# Mutating a minibinder against a bacterial chitooligosaccharide deacetylase

The starting design is an 88-residue minibinder that lays two helices against its target, a bacterial chitooligosaccharide deacetylase. Every structure and binding change described here is a computed prediction, not a laboratory observation.

Target sequence: MKRAVQTIVRRAHVTFLRKPLPDKICLYGHSLAGRQAALDEFLSRFIDMGYRFVGPDPFFEQPGRMVLLSFDDNYQSWFDALPVFERRGAVATFYVNTLPFRDTASADELKWFFARISAEPEPTLSTDELRTMAASGQVIGAHTHTHPLLSAVPHAEAKREIAQSKEILEDVLGTEIAHFAYPFGMRRHFTKALQDDCFELGFRTVATGIPCQHFGPLQPGLIHRTCWDLDAPFEHNIETIGIDGRLFERLTGYNPTVGGY

Starting binder: SAEDASEEEVLRIFEAMERNIYERAYAKFAEYSDDPDDIEHFKHVFAIMMNRLALQIADDESDSPLFELVLPLIINGEPRTIIVPVTV

Structure prediction before any mutation:
Amino acid sequence: MKRAVQTIVRRAHVTFLRKPLPDKICLYGHSLAGRQAALDEFLSRFIDMGYRFVGPDPFFEQPGRMVLLSFDDNYQSWFDALPVFERRGAVATFYVNTLPFRDTASADELKWFFARISAEPEPTLSTDELRTMAASGQVIGAHTHTHPLLSAVPHAEAKREIAQSKEILEDVLGTEIAHFAYPFGMRRHFTKALQDDCFELGFRTVATGIPCQHFGPLQPGLIHRTCWDLDAPFEHNIETIGIDGRLFERLTGYNPTVGGY
Amino acid sequence: SAEDASEEEVLRIFEAMERNIYERAYAKFAEYSDDPDDIEHFKHVFAIMMNRLALQIADDESDSPLFELVLPLIINGEPRTIIVPVTV
């Protein structure tokens, strides 16, 4: 019985996920704690397939096989993993919440922040570690100040949260912050008005967690990302890059791979 | 046999399995909310996590037929995790 179910599942996935990988892939993750070896393997496997790991600007501006690899929230484990990125010549993008810097946040603020994002507490970045990451050539983007559910707060508060994270990061780094990712990142977690506000604030790109990939022409400044799980086998992650939302749409009336606005 | 089934038969069987799991997951979710935004969020998380569960089932080498669908949700602004037992 189990083997028959396994056969049905494999065949369904091959039938619906049998697309070749696109030239341009967008992925996101969170903490790298305990995951440097898995990160190294993922980087090497994509490189062997002919992909480069680039920030958002080359991703939109240059032809070729590219992965926009990104990480959300605020984790010291990103700083700890810098040697892995440097050894592989890989550029990643880090979308940073600005409340939880360990050198400026109180213990109560850190506890509150991890409760809000439903994650086990881990060490967060210091502002000096962030400067080191940026100096290494990694891209820094904004992720709001306190990681609110932007669609559930008053619009003025949502806009303030976005702008504040841009301003704090620019003050810390002394350079423009041009890239933003929405907290939680699903379709219901942002609005067209907030997207327009991001571009008016001077962001060049906005990123979601909607798991659709760019099989066609890129829409300027819009990034949709598949969640990447370093605790799962590489092959599982590859198979989730191109989820066919039509099955779920027939079942539920909802297509998880339809992009935002 | 499963290996000899047509693509249409494979799709029907897979959809029937997912529908059964969806209906059980929705029944648990519905105890918390009927808000349209929460329902859309539930459907989104279900699609992502069911896809991951399907891959786990496909690749599992153990003798255990027992799996869990784990749905980390935000319902009425509060984090809530729904767990749905799945037997294959």

On the binder's first helix, Val10, Leu11, Ile13 and Phe14 cover a nonpolar face of the target's N-terminal helix, while Glu15, Arg19 and Tyr22 meet the target's Leu247–Thr252 stretch. The second helix reaches from target Arg187 and Tyr254 to His13 and His236. The loop that follows it holds target Lys2.

Each step mutates the parent, meaning the best design so far.

## p.Tyr22Ser

Keep or toss p.Tyr22Ser, as far as binding goes? Toss; predicted binding becomes far worse.

In the parent, binder Tyr22 rests against target Leu251 and Thr252. The serine variant cannot be placed reliably on the target, so its contacts are unknown. A small polar side chain probably cannot replace the broad surface of the ring.

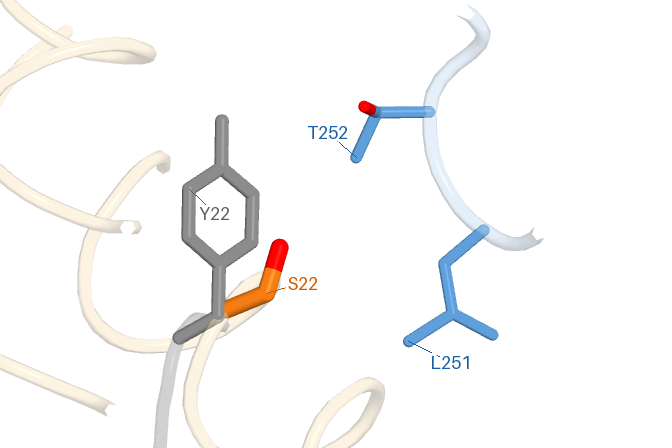
The p.Tyr22Ser site with target Leu251 and Thr252, showing the old side chain in gray, the new one in orange and target residues in blue. Dashes in these pictures mark polar contacts in a single prediction; the text counts only contacts that most of the models share.

## p.Glu18Met

Is p.Glu18Met good or bad for binding? Good, by prediction, and this variant becomes the parent.

Binder Glu18, in the first helix, only grazes target Phe248 and Leu251. Methionine settles against both and against Leu247, suggesting that this oily patch prefers a flexible nonpolar chain to a charge. Elsewhere, binder Glu3, Phe14 and Arg52 gain contact with target Thr7, Leu17 and His236, respectively, while binder His41, His44 and Leu55 lose target Arg188, Met186 and His236.

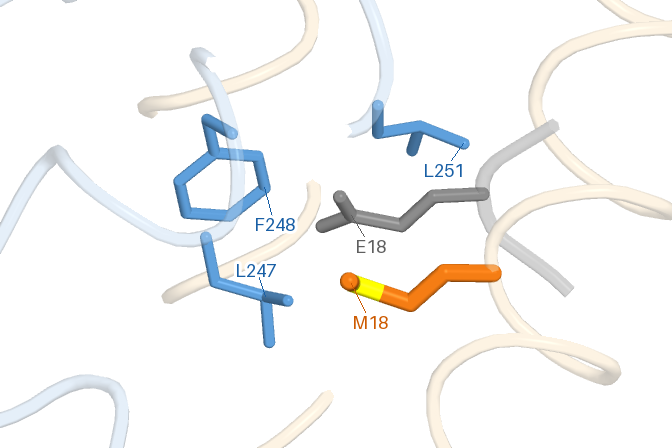
The p.Glu18Met site with target Leu247, Phe248 and Leu251.

## p.Asp37Thr

If p.Asp37Thr were made, would binding suffer? No, it is expected to hold steady, and the parent stays.

Binder Asp37, in the second helix, forms a salt bridge with target Arg188. Threonine still touches that arginine but has no charge, so the ion pair appears dispensable.

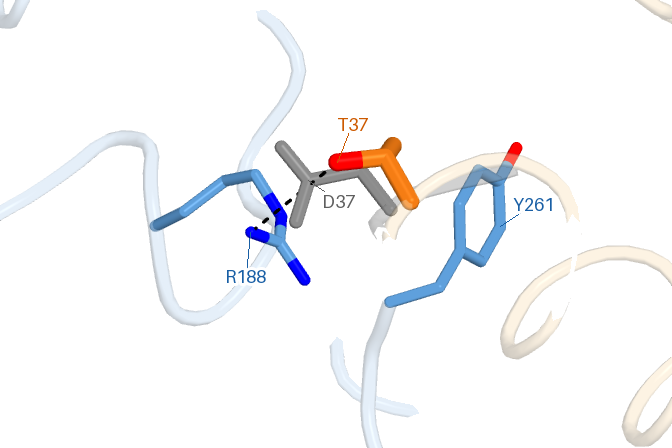
The p.Asp37Thr site with target Arg188 and Tyr261.

## p.Glu40Lys

True or false: would p.Glu40Lys boost affinity? False; predicted affinity stays level, and the parent keeps its glutamate.

In this parent, Glu40 of the second helix lies against target Tyr254 and Tyr261. Lysine retains only Tyr261, while binder Phe46 picks up target Thr252. Tolerance of a reversed charge suggests that an acid is not essential here.

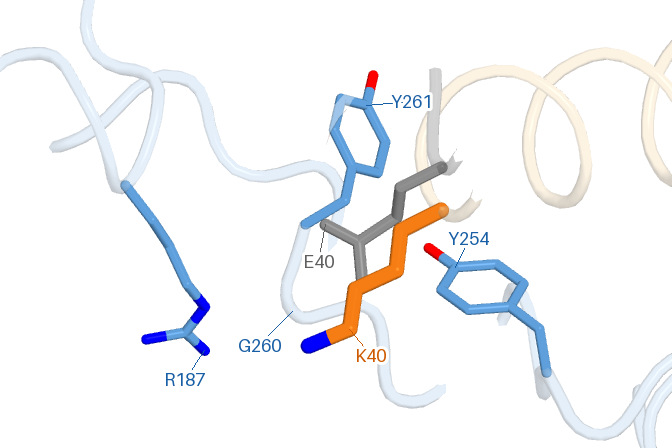
The p.Glu40Lys site with target Arg187, Tyr254, Gly260 and Tyr261.

## p.Ala5Glu

Keep or toss p.Ala5Glu? Either would do, since modelled binding is essentially unaffected. The parent is retained.

Binder residue 5 sits in the opening loop and makes a backbone hydrogen bond to target Arg11 as either alanine or glutamate, which may explain the indifference. Binder Phe46 gains contact with target Leu251 without evident benefit.

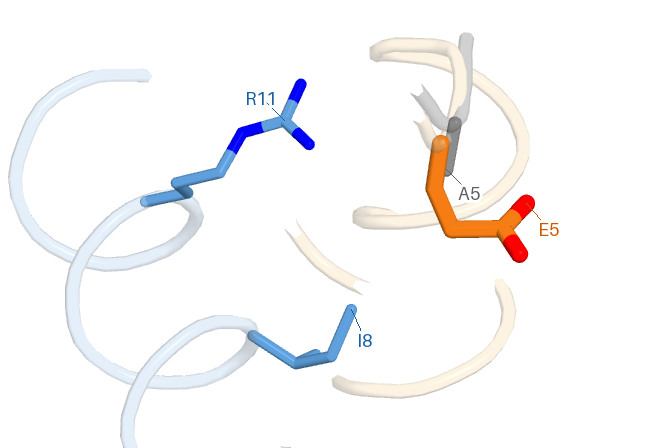
The p.Ala5Glu site with target Ile8 and Arg11.

## p.Leu55Lys

Good or bad for binding: p.Leu55Lys? Good; computed binding improves, and the mutation is carried forward.

Binder Leu55, in the second helix, sits against target Glu239, whereas lysine leans on target His13. Binder Arg52 now forms a salt bridge with target Glu239 and a hydrogen bond to His236, and binder Ala54 also reaches His13. Lysine plausibly suits these polar, partly acidic surroundings better than leucine, although the new salt bridge belongs to its neighbour.

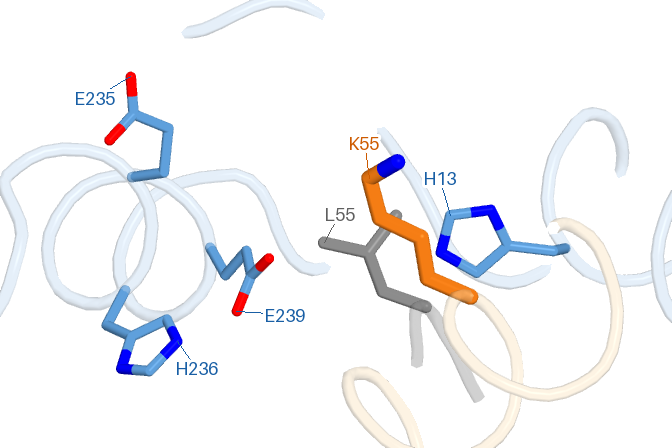
The p.Leu55Lys site with target His13, Glu235, His236 and Glu239.

## p.Gln56Glu

Would binding suffer with p.Gln56Glu? No, it is predicted to stay about the same, so the parent stands.

Neither side chain at this second-helix position keeps in touch with the target. A salt bridge between binder Glu40 and target Arg187 drops out at no apparent cost.

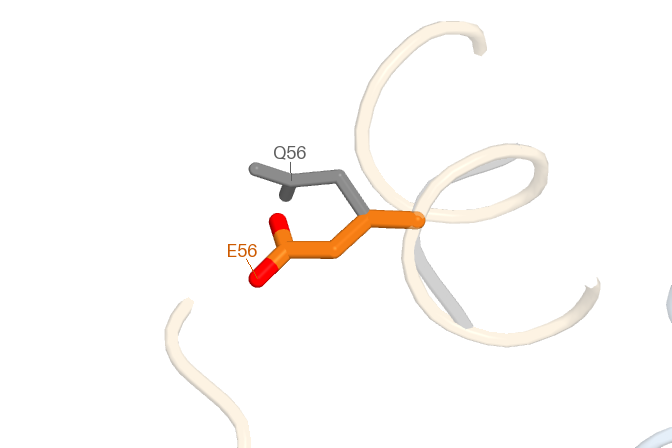
The p.Gln56Glu site, with no target residue near enough to draw.

## p.Asn20Asp

True or false: does p.Asn20Asp raise affinity? False; modelled affinity hardly moves, and the mutation is left behind.

Binder position 20, in the first helix, makes no lasting target contact as an amide or an acid. The bridge from binder Glu40 to target Arg187 again disappears, further suggesting that it contributes little.

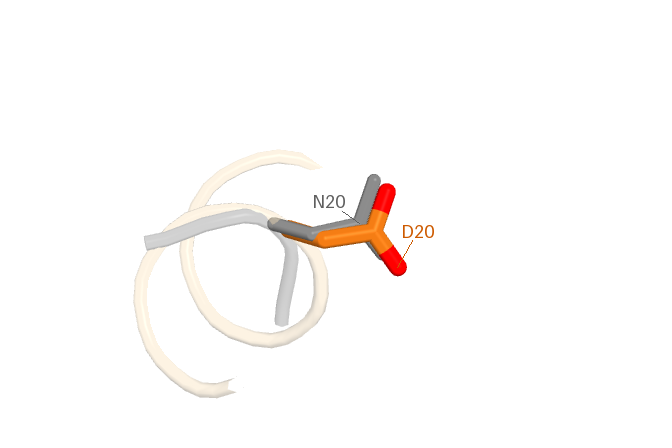
The p.Asn20Asp site, with no target residue within drawing range.

## p.Pro65Asp

For binding, is p.Pro65Asp one to keep or toss? Either; the prediction is about level, and the parent keeps proline.

Both residues in this binder loop merely brush target Lys2. Aspartate could in principle pair with a lysine, but no such bridge appears.

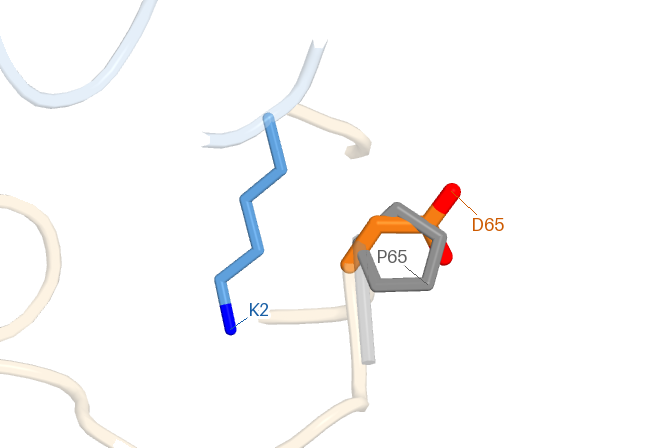
The p.Pro65Asp site with target Lys2.

## p.Tyr32Phe

Is p.Tyr32Phe good or bad for binding? Neither, according to the prediction, and the parent is unchanged.

The mutation removes a hydroxyl group from the binder's first helix. Neither ring engages the target consistently, so there seems to be little at the interface to gain or lose.

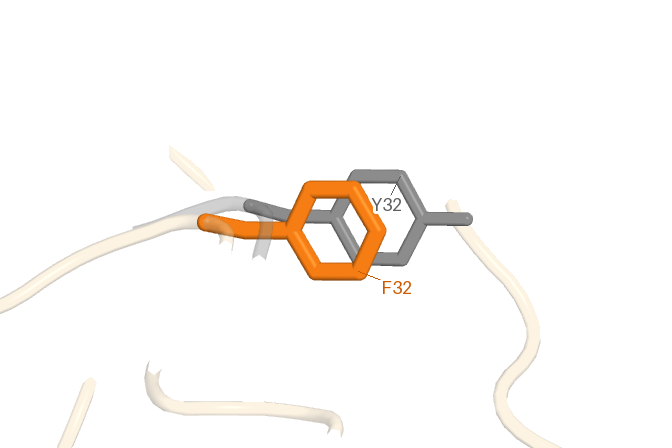
The p.Tyr32Phe site, with no target residue close enough to show.

## p.Asp4Gln

If the binder carried p.Asp4Gln, would binding suffer? No, computed binding holds steady, though the mutation is not adopted.

Aspartate and glutamine in the binder's opening loop both just skim target Arg11, so removing the charge breaks no ion pair there. The distant bridge between binder Glu40 and target Arg187 is lost here too.

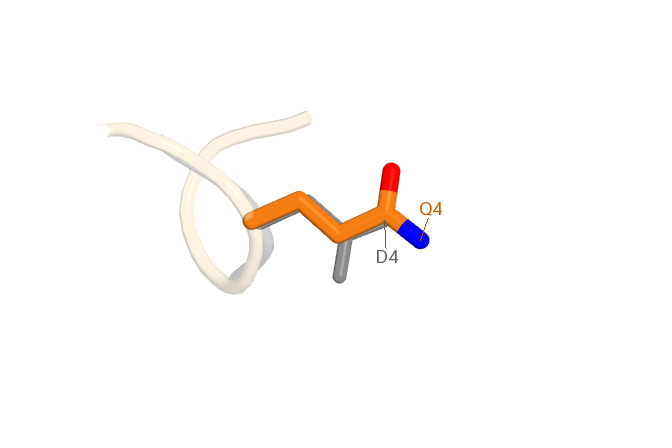
The p.Asp4Gln site with target Arg11.

## p.Glu3Arg

True or false: would p.Glu3Arg strengthen binding? False; expected affinity stays level, and the parent remains.

Binder residue 3 hydrogen-bonds to target Arg11 through the loop backbone, a bond that survives the charge reversal. Binder Asp37 loses its salt bridge to target Arg188, with as little effect as in p.Asp37Thr.

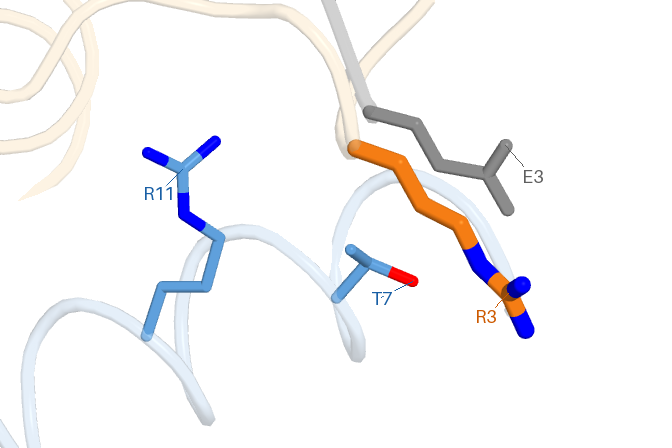
The p.Glu3Arg site with target Thr7 and Arg11.

## p.Met49Ser

Keep or toss p.Met49Ser? Keep; predicted binding improves, giving a new parent.

Neither methionine nor serine at this second-helix position has a stable target contact, so direct interactions do not explain the gain. Binder His44 does gain contact with target Pro256, and binder Arg52 hydrogen-bonds to the backbone of target His236. Perhaps the smaller residue lets the helix seat differently.

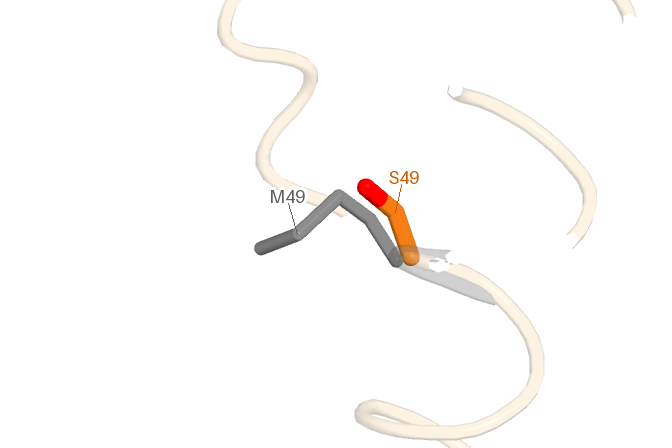
The p.Met49Ser site, with no target residue near enough to appear.

## p.Lys55Ile

Good or bad for binding: p.Lys55Ile? Bad; modelled binding is far worse, and lysine stays.

In the current parent, Lys55 only lightly touches target His13 and Glu239. Isoleucine presses against both, and binder Asn51 gains a hydrogen bond to His13 and contact with target Ile243. However, binder Arg52 loses its salt bridge to Glu239, and binder Ala54 leaves His13. As with leucine, a nonpolar group beside the target's acid may be a poor match.

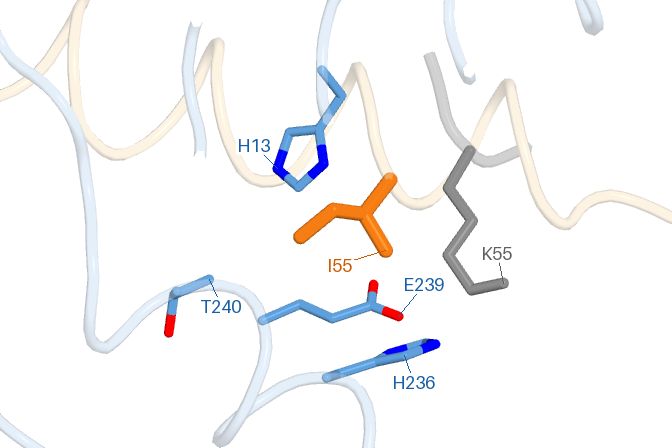
The p.Lys55Ile site with target His13, His236, Glu239 and Thr240.

## p.Lys55Ala

If p.Lys55Ala were made, would binding suffer? Yes, it is predicted to suffer greatly, and the parent is kept.

Alanine keeps only a faint contact with target His13 and none with Glu239. Binder Asn51 gains hydrogen bonds to target His13 and the backbone of Leu17, so the contacts alone do not explain so large a drop. Lysine outperforms leucine, isoleucine and alanine, which suggests that its charge or polarity matters even without close packing.

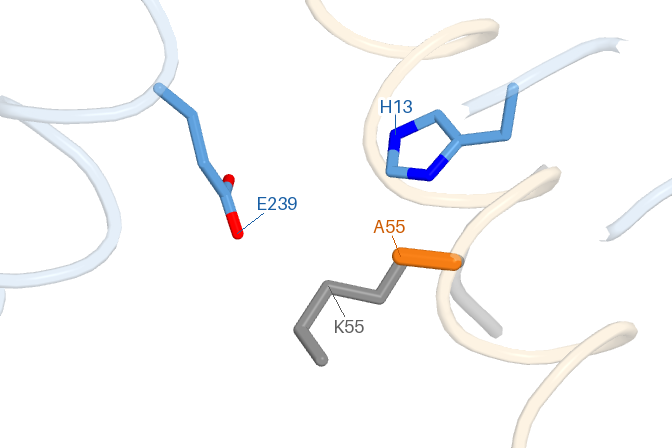
The p.Lys55Ala site with target His13 and Glu239.

## p.Ala58Ile

True or false: would p.Ala58Ile boost affinity? False; computed affinity is about the same, and alanine stays.

Binder Ala58, near the end of the second helix, touches target Arg10 and makes a backbone hydrogen bond to it. Isoleucine spreads across target Val9, Arg10 and His13 but lacks that bond, so the gain and loss may cancel.

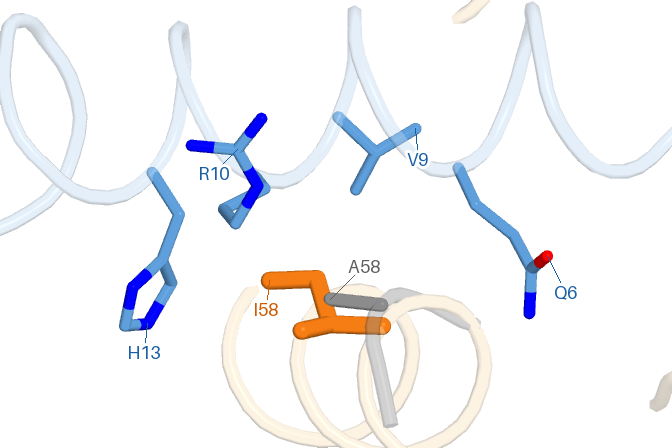
The p.Ala58Ile site with target Gln6, Val9, Arg10 and His13.

## The resulting design: p.Glu18Met/p.Leu55Lys/p.Met49Ser

The best design combines these three mutations. It is predicted to bind far better than the starting design, and its interface is modelled with confidence.

Final binder: SAEDASEEEVLRIFEAMMRNIYERAYAKFAEYSDDPDDIEHFKHVFAISMNRLAKQIADDESDSPLFELVLPLIINGEPRTIIVPVTV

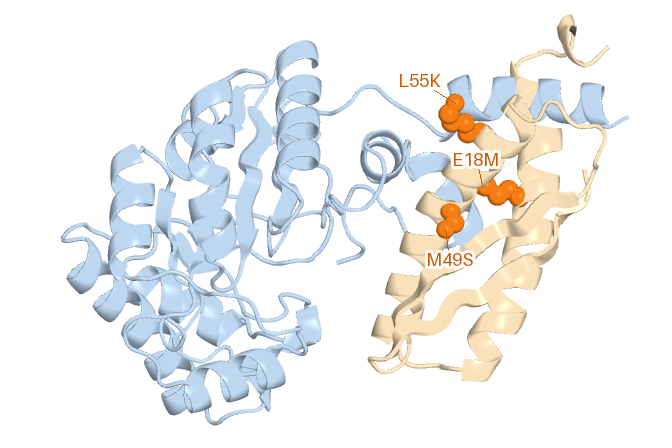
The whole final complex, with the target in pale blue, the binder in pale orange and the side chains of p.Glu18Met/p.Leu55Lys/p.Met49Ser as orange spheres.

## What this target wants from a binder

The predictions favor substantial nonpolar surface against target Leu247, Phe248, Leu251 and Thr252, supplied by methionine at binder position 18 and the tyrosine ring at 22. Near target His13, His236 and Glu239, they favor lysine at binder position 55, alongside the salt-bridging Arg52. Serine is preferred to methionine at binder position 49, apparently for indirect reasons.

Other modelled contacts go untested by any step. Binder Val10, Leu11, Ile13 and Phe14 cover the target's N-terminal helix, and binder Phe46, Ala47 and Met50 gather around target Phe248. Binder Lys43 and His44 hydrogen-bond to target Thr252 and Tyr254, and binder Asp60 pairs with target Lys2.

The charge changes tried in the binder's loops and at positions 20, 37, 40 and 56 offer no clear predicted gain. The predictions argue against shrinking binder Tyr22 to serine, leaving glutamate at 18, or giving position 55 a nonpolar side chain, whether large or small.